Client: What surface does this nanobody cover on its target, a bacterial DUF1232 domain-containing protein?

The target: MFMIFGFKRRKHPLPKFPPAIAPMFRQLCEALPEENIDEYKKEVEAALAAVREEAANNDRINLPLAEKLAERCMHLLSIYPELSEDKRALAIGAIRYFVVEEDPMSESKFAAGFDDDVKVMNHVLEELGLEDQYIELY

The starting nanobody: EVQLVESGGGLVQPGGSLRLSCVGSGRTISNYIVGWYRQAPGQEPEFLARISYGGRTKYADSVKGRFTISRDLAKSTVYLQMDYLKPEDTAVYYCNAWVSKLPVNAWGQGTQVTVSS

Consultant: It covers an acidic helical face and neighboring loops with exposed hydrophobic side chains. Numbering is sequential along each chain. All structures and effects on binding here are computed, with none measured in an assay.

Client: The first round combines binder Y32->F, Y53->F and G54->L. Y32 hydrogen-bonds to target E54, Y53 rests on A46 and A47, and G54's backbone bonds to E43.

Consultant: The variant scores far below the start. No reliable pose emerges, and no single substitution can be blamed.

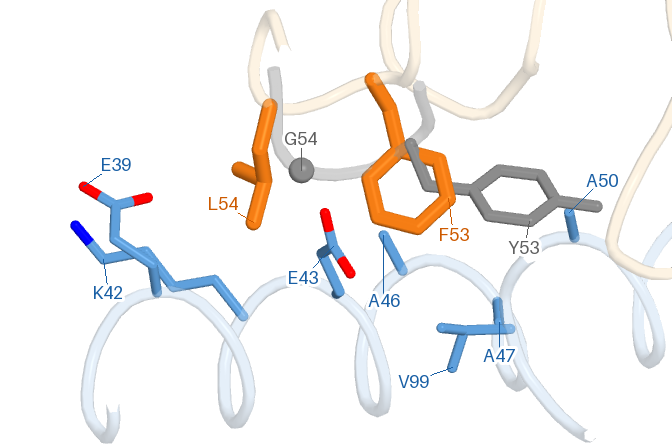
Y53->F and G54->L near target E43, A46 and A47, with old side chains gray, new ones orange and target residues blue. Here and below, any dashes link polar atoms that lie close in one sampled model; the text counts only contacts that most of the models share.

Client: What about W98->F in CDR3? The tryptophan bonds to target E102's backbone and lies against P104.

Consultant: The modelled interface is about as good as before. Phenylalanine packs against both residues, perhaps offsetting the lost bond.

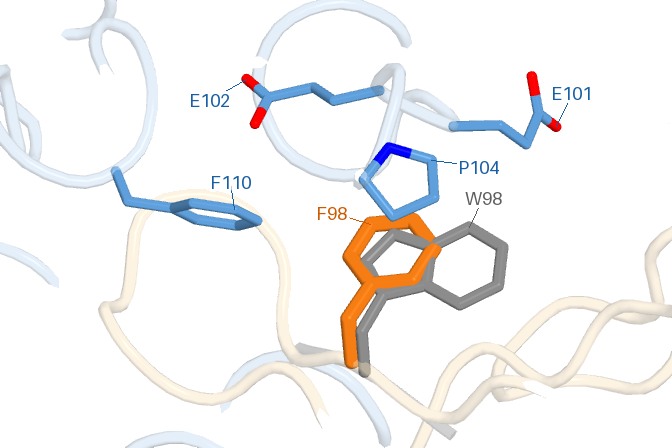
W98->F beside target E102 and P104.

Client: And V99->N, where the binder's valine contacts target A50?

Consultant: This is favored by the calculation and becomes the working design. Asparagine only grazes A50, while binder T28 gains a hydrogen bond to target E53 and other contacts drop out. The contacts leave the gain unexplained.

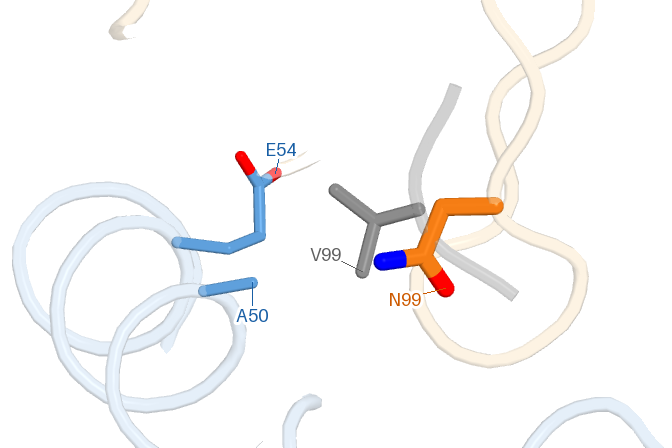
V99->N near target A50 and E54.

Client: Next is binder K101->S. The lysine bonds to target Y97's backbone, touches F114 and forms a salt bridge with D117.

Consultant: It is expected to be a much weaker binder, with no dependable pose. Serine is probably too short to reach those partners.

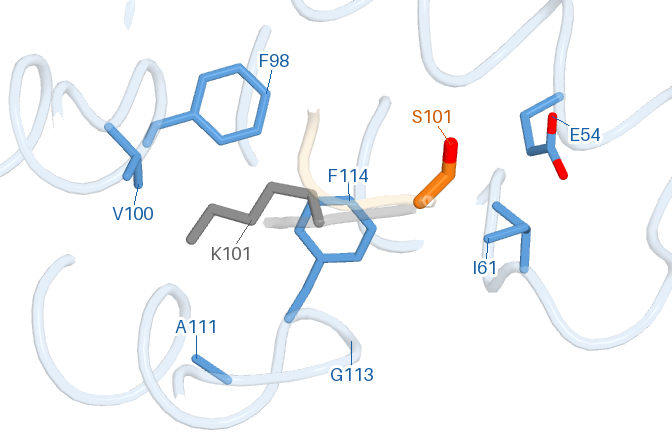
K101->S laid onto the earlier pose, near target F98, V100 and F114.

Client: How does G54->A fare in CDR2, where glycine bonds to target E43 through its backbone?

Consultant: The modelled interface improves, and alanine is carried forward. The bond survives, and the added methyl packs against target K42 and E43, apparently filling a small gap.

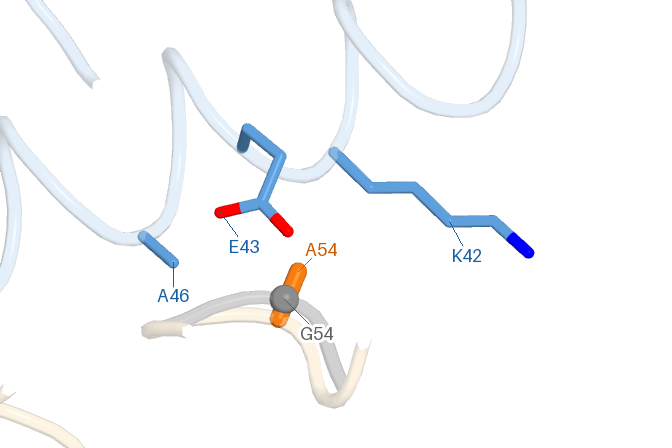
G54->A against target K42 and E43.

Client: What does binder W98->F do now, with tryptophan against target E101 and P104?

Consultant: It scores level with the working design. Phenylalanine meets target V100, E102 and P104, seemingly an even exchange of packing.

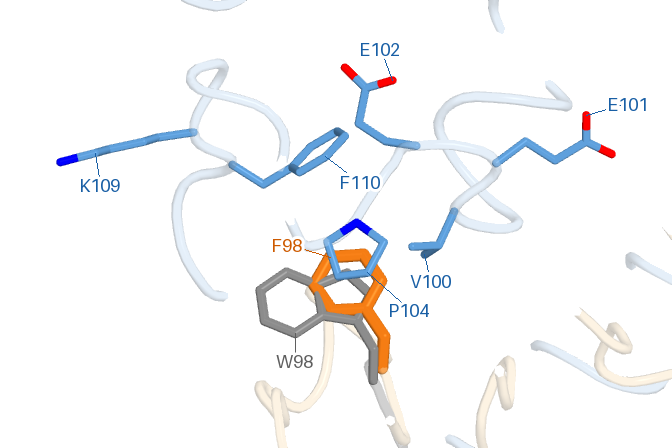
W98->F among target V100, E101, E102 and P104.

Client: And binder K101->S on this background? Lysine lies against target F114 and pairs with D117.

Consultant: Again it is strongly disfavored by the calculation, and its placement is uncertain. A short side chain presumably leaves this site empty.

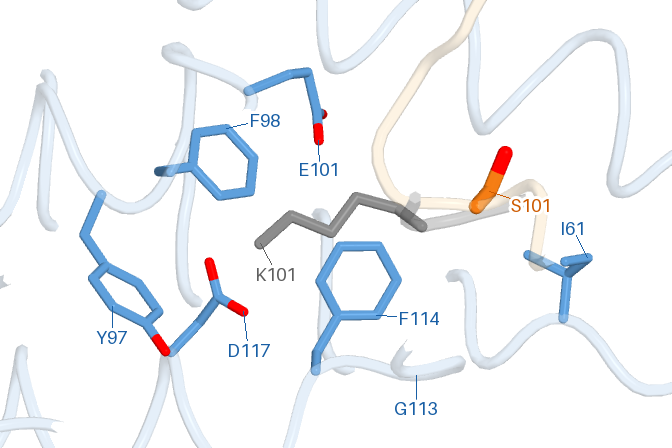
K101->S overlaid on the earlier pose, near target Y97, F114 and D117.

Client: Now binder I33->V, Y53->F and P103->G together. On the target, I33 touches E101, Y53 covers A46, A47 and V99, and P103 meets A112.

Consultant: The variant is expected to be a stronger binder, so all three stay. V33 and F53 both reach target V100, while G103 hardly meets A112. Better hydrophobic packing may help, but the credit cannot be divided.

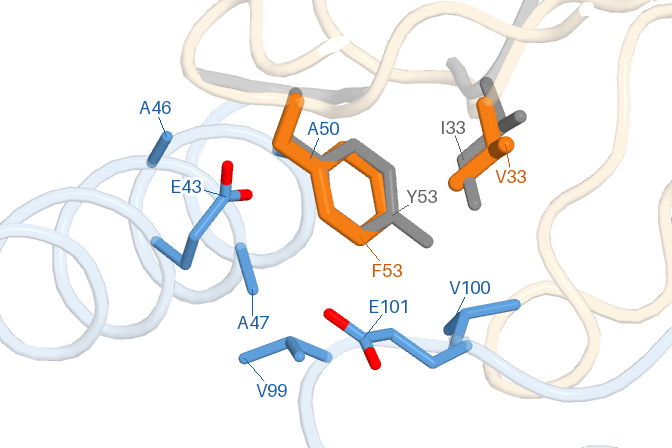
Y53->F and I33->V around target A46, A47, V99 and V100.

Client: What of binder K101->Y? Lysine now packs on target F98, V100 and F114, bonds to the Y97 and G113 backbones, and pairs with D117.

Consultant: The modelled interface deteriorates sharply. Tyrosine keeps much of the packing and hydrogen-bonds to D117, but the salt bridge goes. A neutral hydroxyl may be a poor replacement beside that acid.

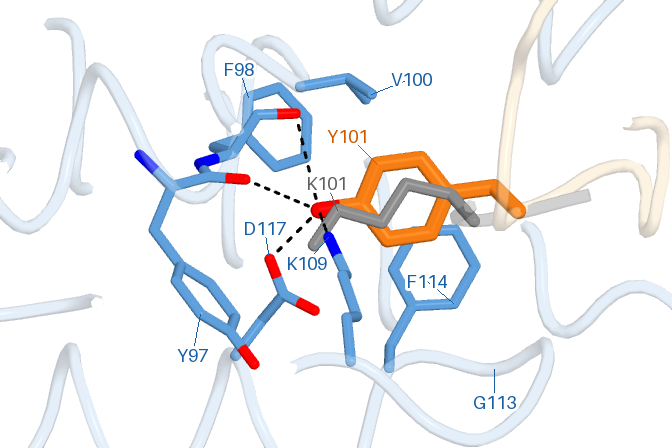
K101->Y among target Y97, F98, F114 and D117.

Client: Binder S100 hydrogen-bonds to target E102. What happens with S100->R?

Consultant: It is computed to be roughly neutral, so serine stays. Arginine forms salt bridges with target E102 and D117 and packs on Y97 and F110. Desolvating and ordering it may cancel those gains.

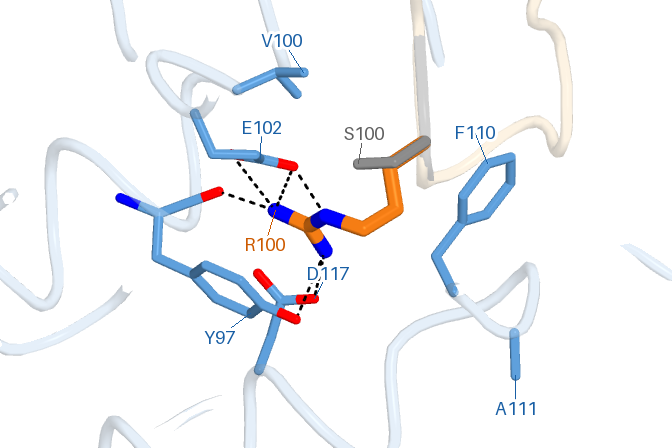
S100->R near target Y97, E102, F110 and D117.

Client: And binder A54->M? Alanine sits against target K42 and E43, with a backbone bond to the latter.

Consultant: It scores below the working design. The pose shifts, methionine touches only E43, and binder S52 loses its bond to that glutamate. There seems to be room for a methyl but little more.

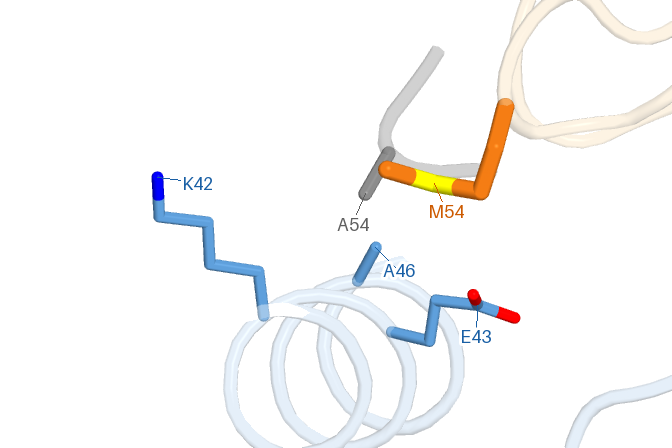
A54->M beside target K42, E43 and A46.

Client: In CDR1, R27->H replaces an arginine paired with target E54.

Consultant: Predicted binding hardly changes, and arginine remains. Histidine scarcely reaches E54, suggesting that this salt bridge contributes little.

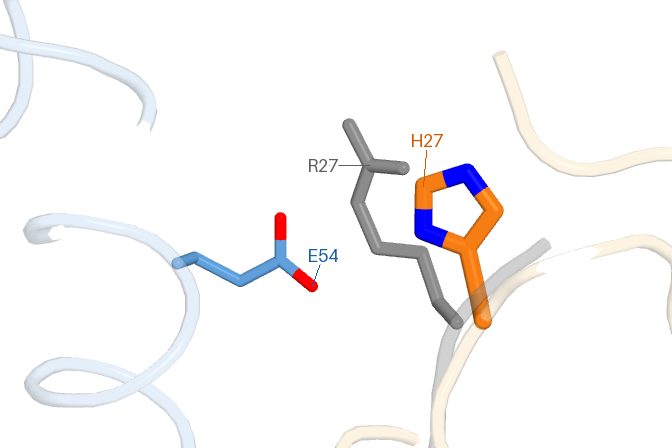
R27->H near target E54.

Client: What about binder K101->W, replacing the lysine held by target Y97, F98, V100, G113, F114 and D117?

Consultant: It scores about even and is not adopted. Tryptophan keeps G113 and F114 but leaves D117 for target A50, V51, E54 and I61. That alternative packing may compensate for the charge, whereas tyrosine stays beside the acid without neutralizing it.

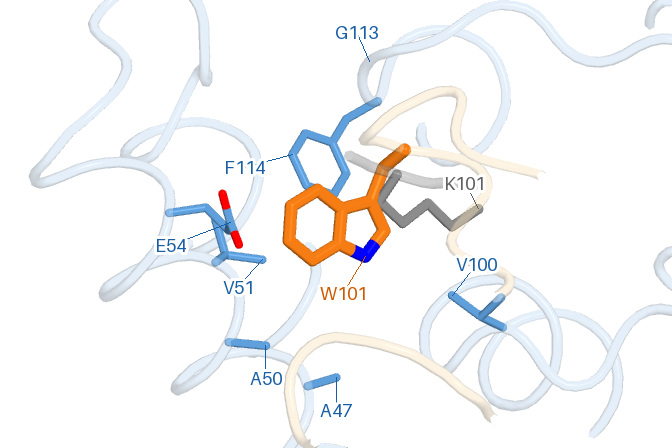
K101->W near target A50, V51, E54 and F114.

Client: Then R56->K in CDR2. Arginine lies along target E39, Y40 and E43, with salt bridges to E39 and E101.

Consultant: That is computed to be highly unfavorable. Lysine retains only E39, and binder A54 loses its bond to target E43. Arginine's broad guanidinium probably links the two acidic regions in a way one amine cannot.

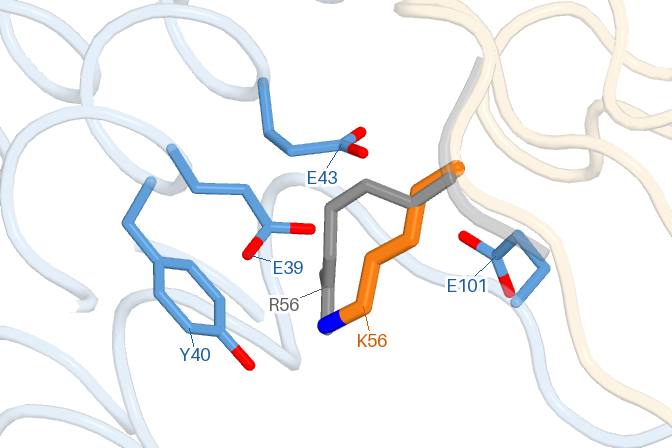
R56->K among target E39, Y40, E43 and E101.

Client: Binder S52 hydrogen-bonds to target E43. How does S52->G compare?

Consultant: The calculation has no real preference, so serine is retained. Glycine makes little contact, but the backbones of binder F53 and G55 now bond to E43, plausibly replacing the hydroxyl.

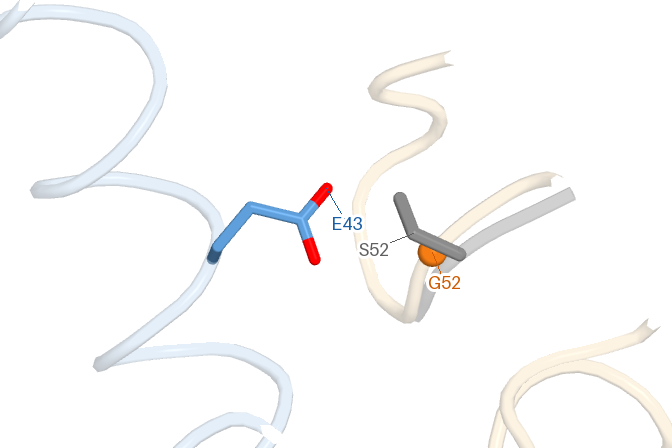
S52->G beside target E43.

Client: Now binder F53->Y, A54->G and W98->F. On the target, F53 covers A46, A47, V99 and V100, A54 meets K42 and E43, and W98 touches V100, E102 and P104.

Consultant: The combination is expected to be a weaker binder. Y53 keeps the same partners, binder F98 touches target E102, D103 and P104, and G54 retains only its backbone bond. Losing the helpful methyl may contribute, though this round cannot isolate it.

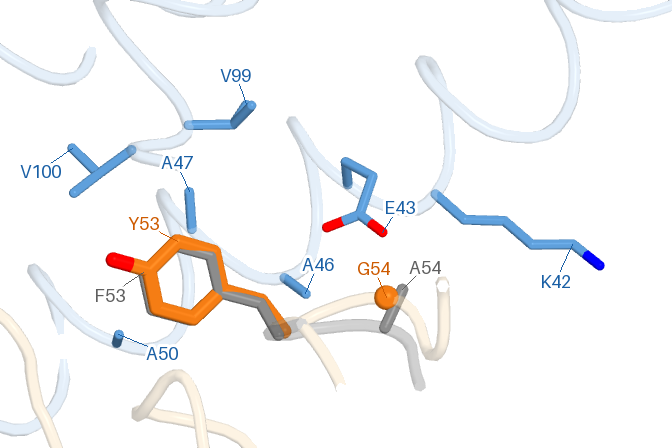
F53->Y and A54->G near target K42, E43, A46 and A47.

Client: And binder W98->F alone? Tryptophan packs on target V100, E102 and P104 and bonds to E102's backbone.

Consultant: This time it scores above the working design and is kept. Phenylalanine gives up the bond but adds target F110, while binder R50 and K101 gain salt bridges to target E101 and E102, respectively. Since it was neutral twice before, the benefit likely depends on the surrounding substitutions.

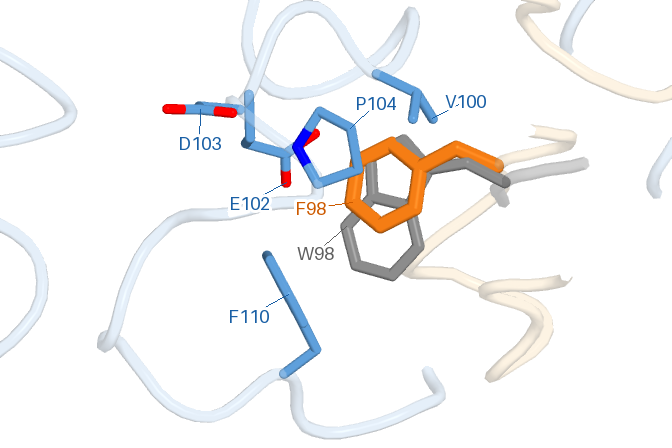
W98->F among target V100, E102, P104 and F110.

Client: What does binder K101->Y do here, where lysine packs on target Y97, F98, V100 and F114 and pairs with both E102 and D117?

Consultant: It is heavily disfavored by the calculation. Tyrosine again hydrogen-bonds to D117, but both salt bridges vanish, probably without enough new packing to compensate.

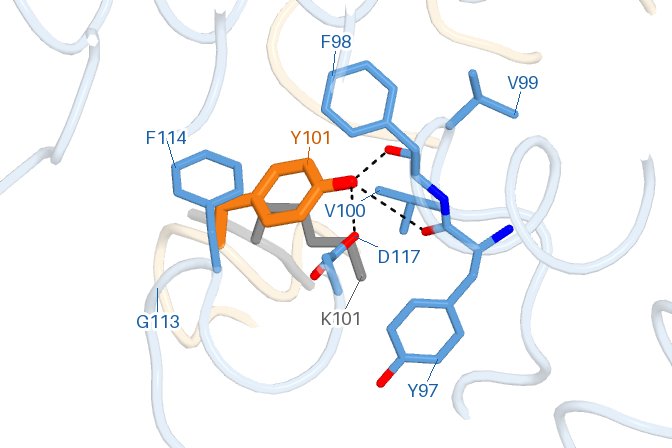
K101->Y near target Y97, F98, F114 and D117.

Client: Which design comes out best overall?

Consultant: The one carrying I33->V, Y53->F, G54->A, W98->F, V99->N and P103->G. It is expected to be a much stronger binder than the start, and its interface is modelled with confidence.

Its sequence: EVQLVESGGGLVQPGGSLRLSCVGSGRTISNYVVGWYRQAPGQEPEFLARISFAGRTKYADSVKGRFTISRDLAKSTVYLQMDYLKPEDTAVYYCNAFNSKLGVNAWGQGTQVTVSS

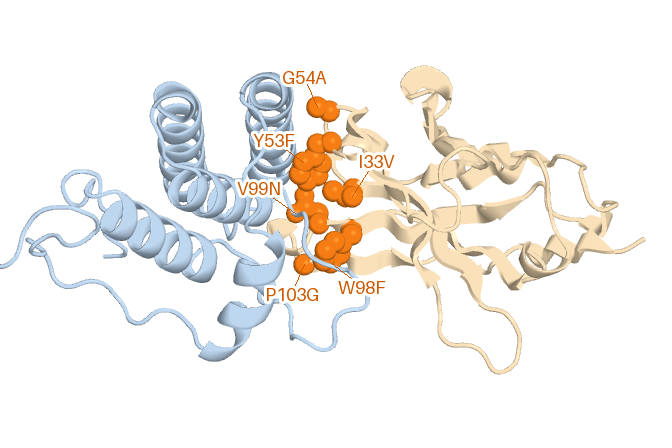
The final complex, with the target pale blue, the binder pale orange and changed side chains as orange spheres.

Client: So what does this target want from a binder?

Consultant: The predictions favor two positively charged anchors. Binder R56 spans target E43 and E101, and binder K101 reaches past hydrophobic residues to target E102 and D117. Among the replacements tried at 101, only tryptophan holds level, apparently by packing elsewhere.

They also favor close nonpolar packing: alanine at binder 54 against the helix and, in this background, phenylalanine at 98 against target P104 and F110. Binder V33 and F53 cover target V100, though their support comes only from a combined round. Asparagine is preferred over valine at binder 99, for unclear reasons, while 27, 52 and 100 tolerate the substitutions tried.

The calculations argue against lysine at binder 56, serine or tyrosine at 101, and bulk at 54. Even on this acidic surface, extra salt bridges alone need not improve predicted binding.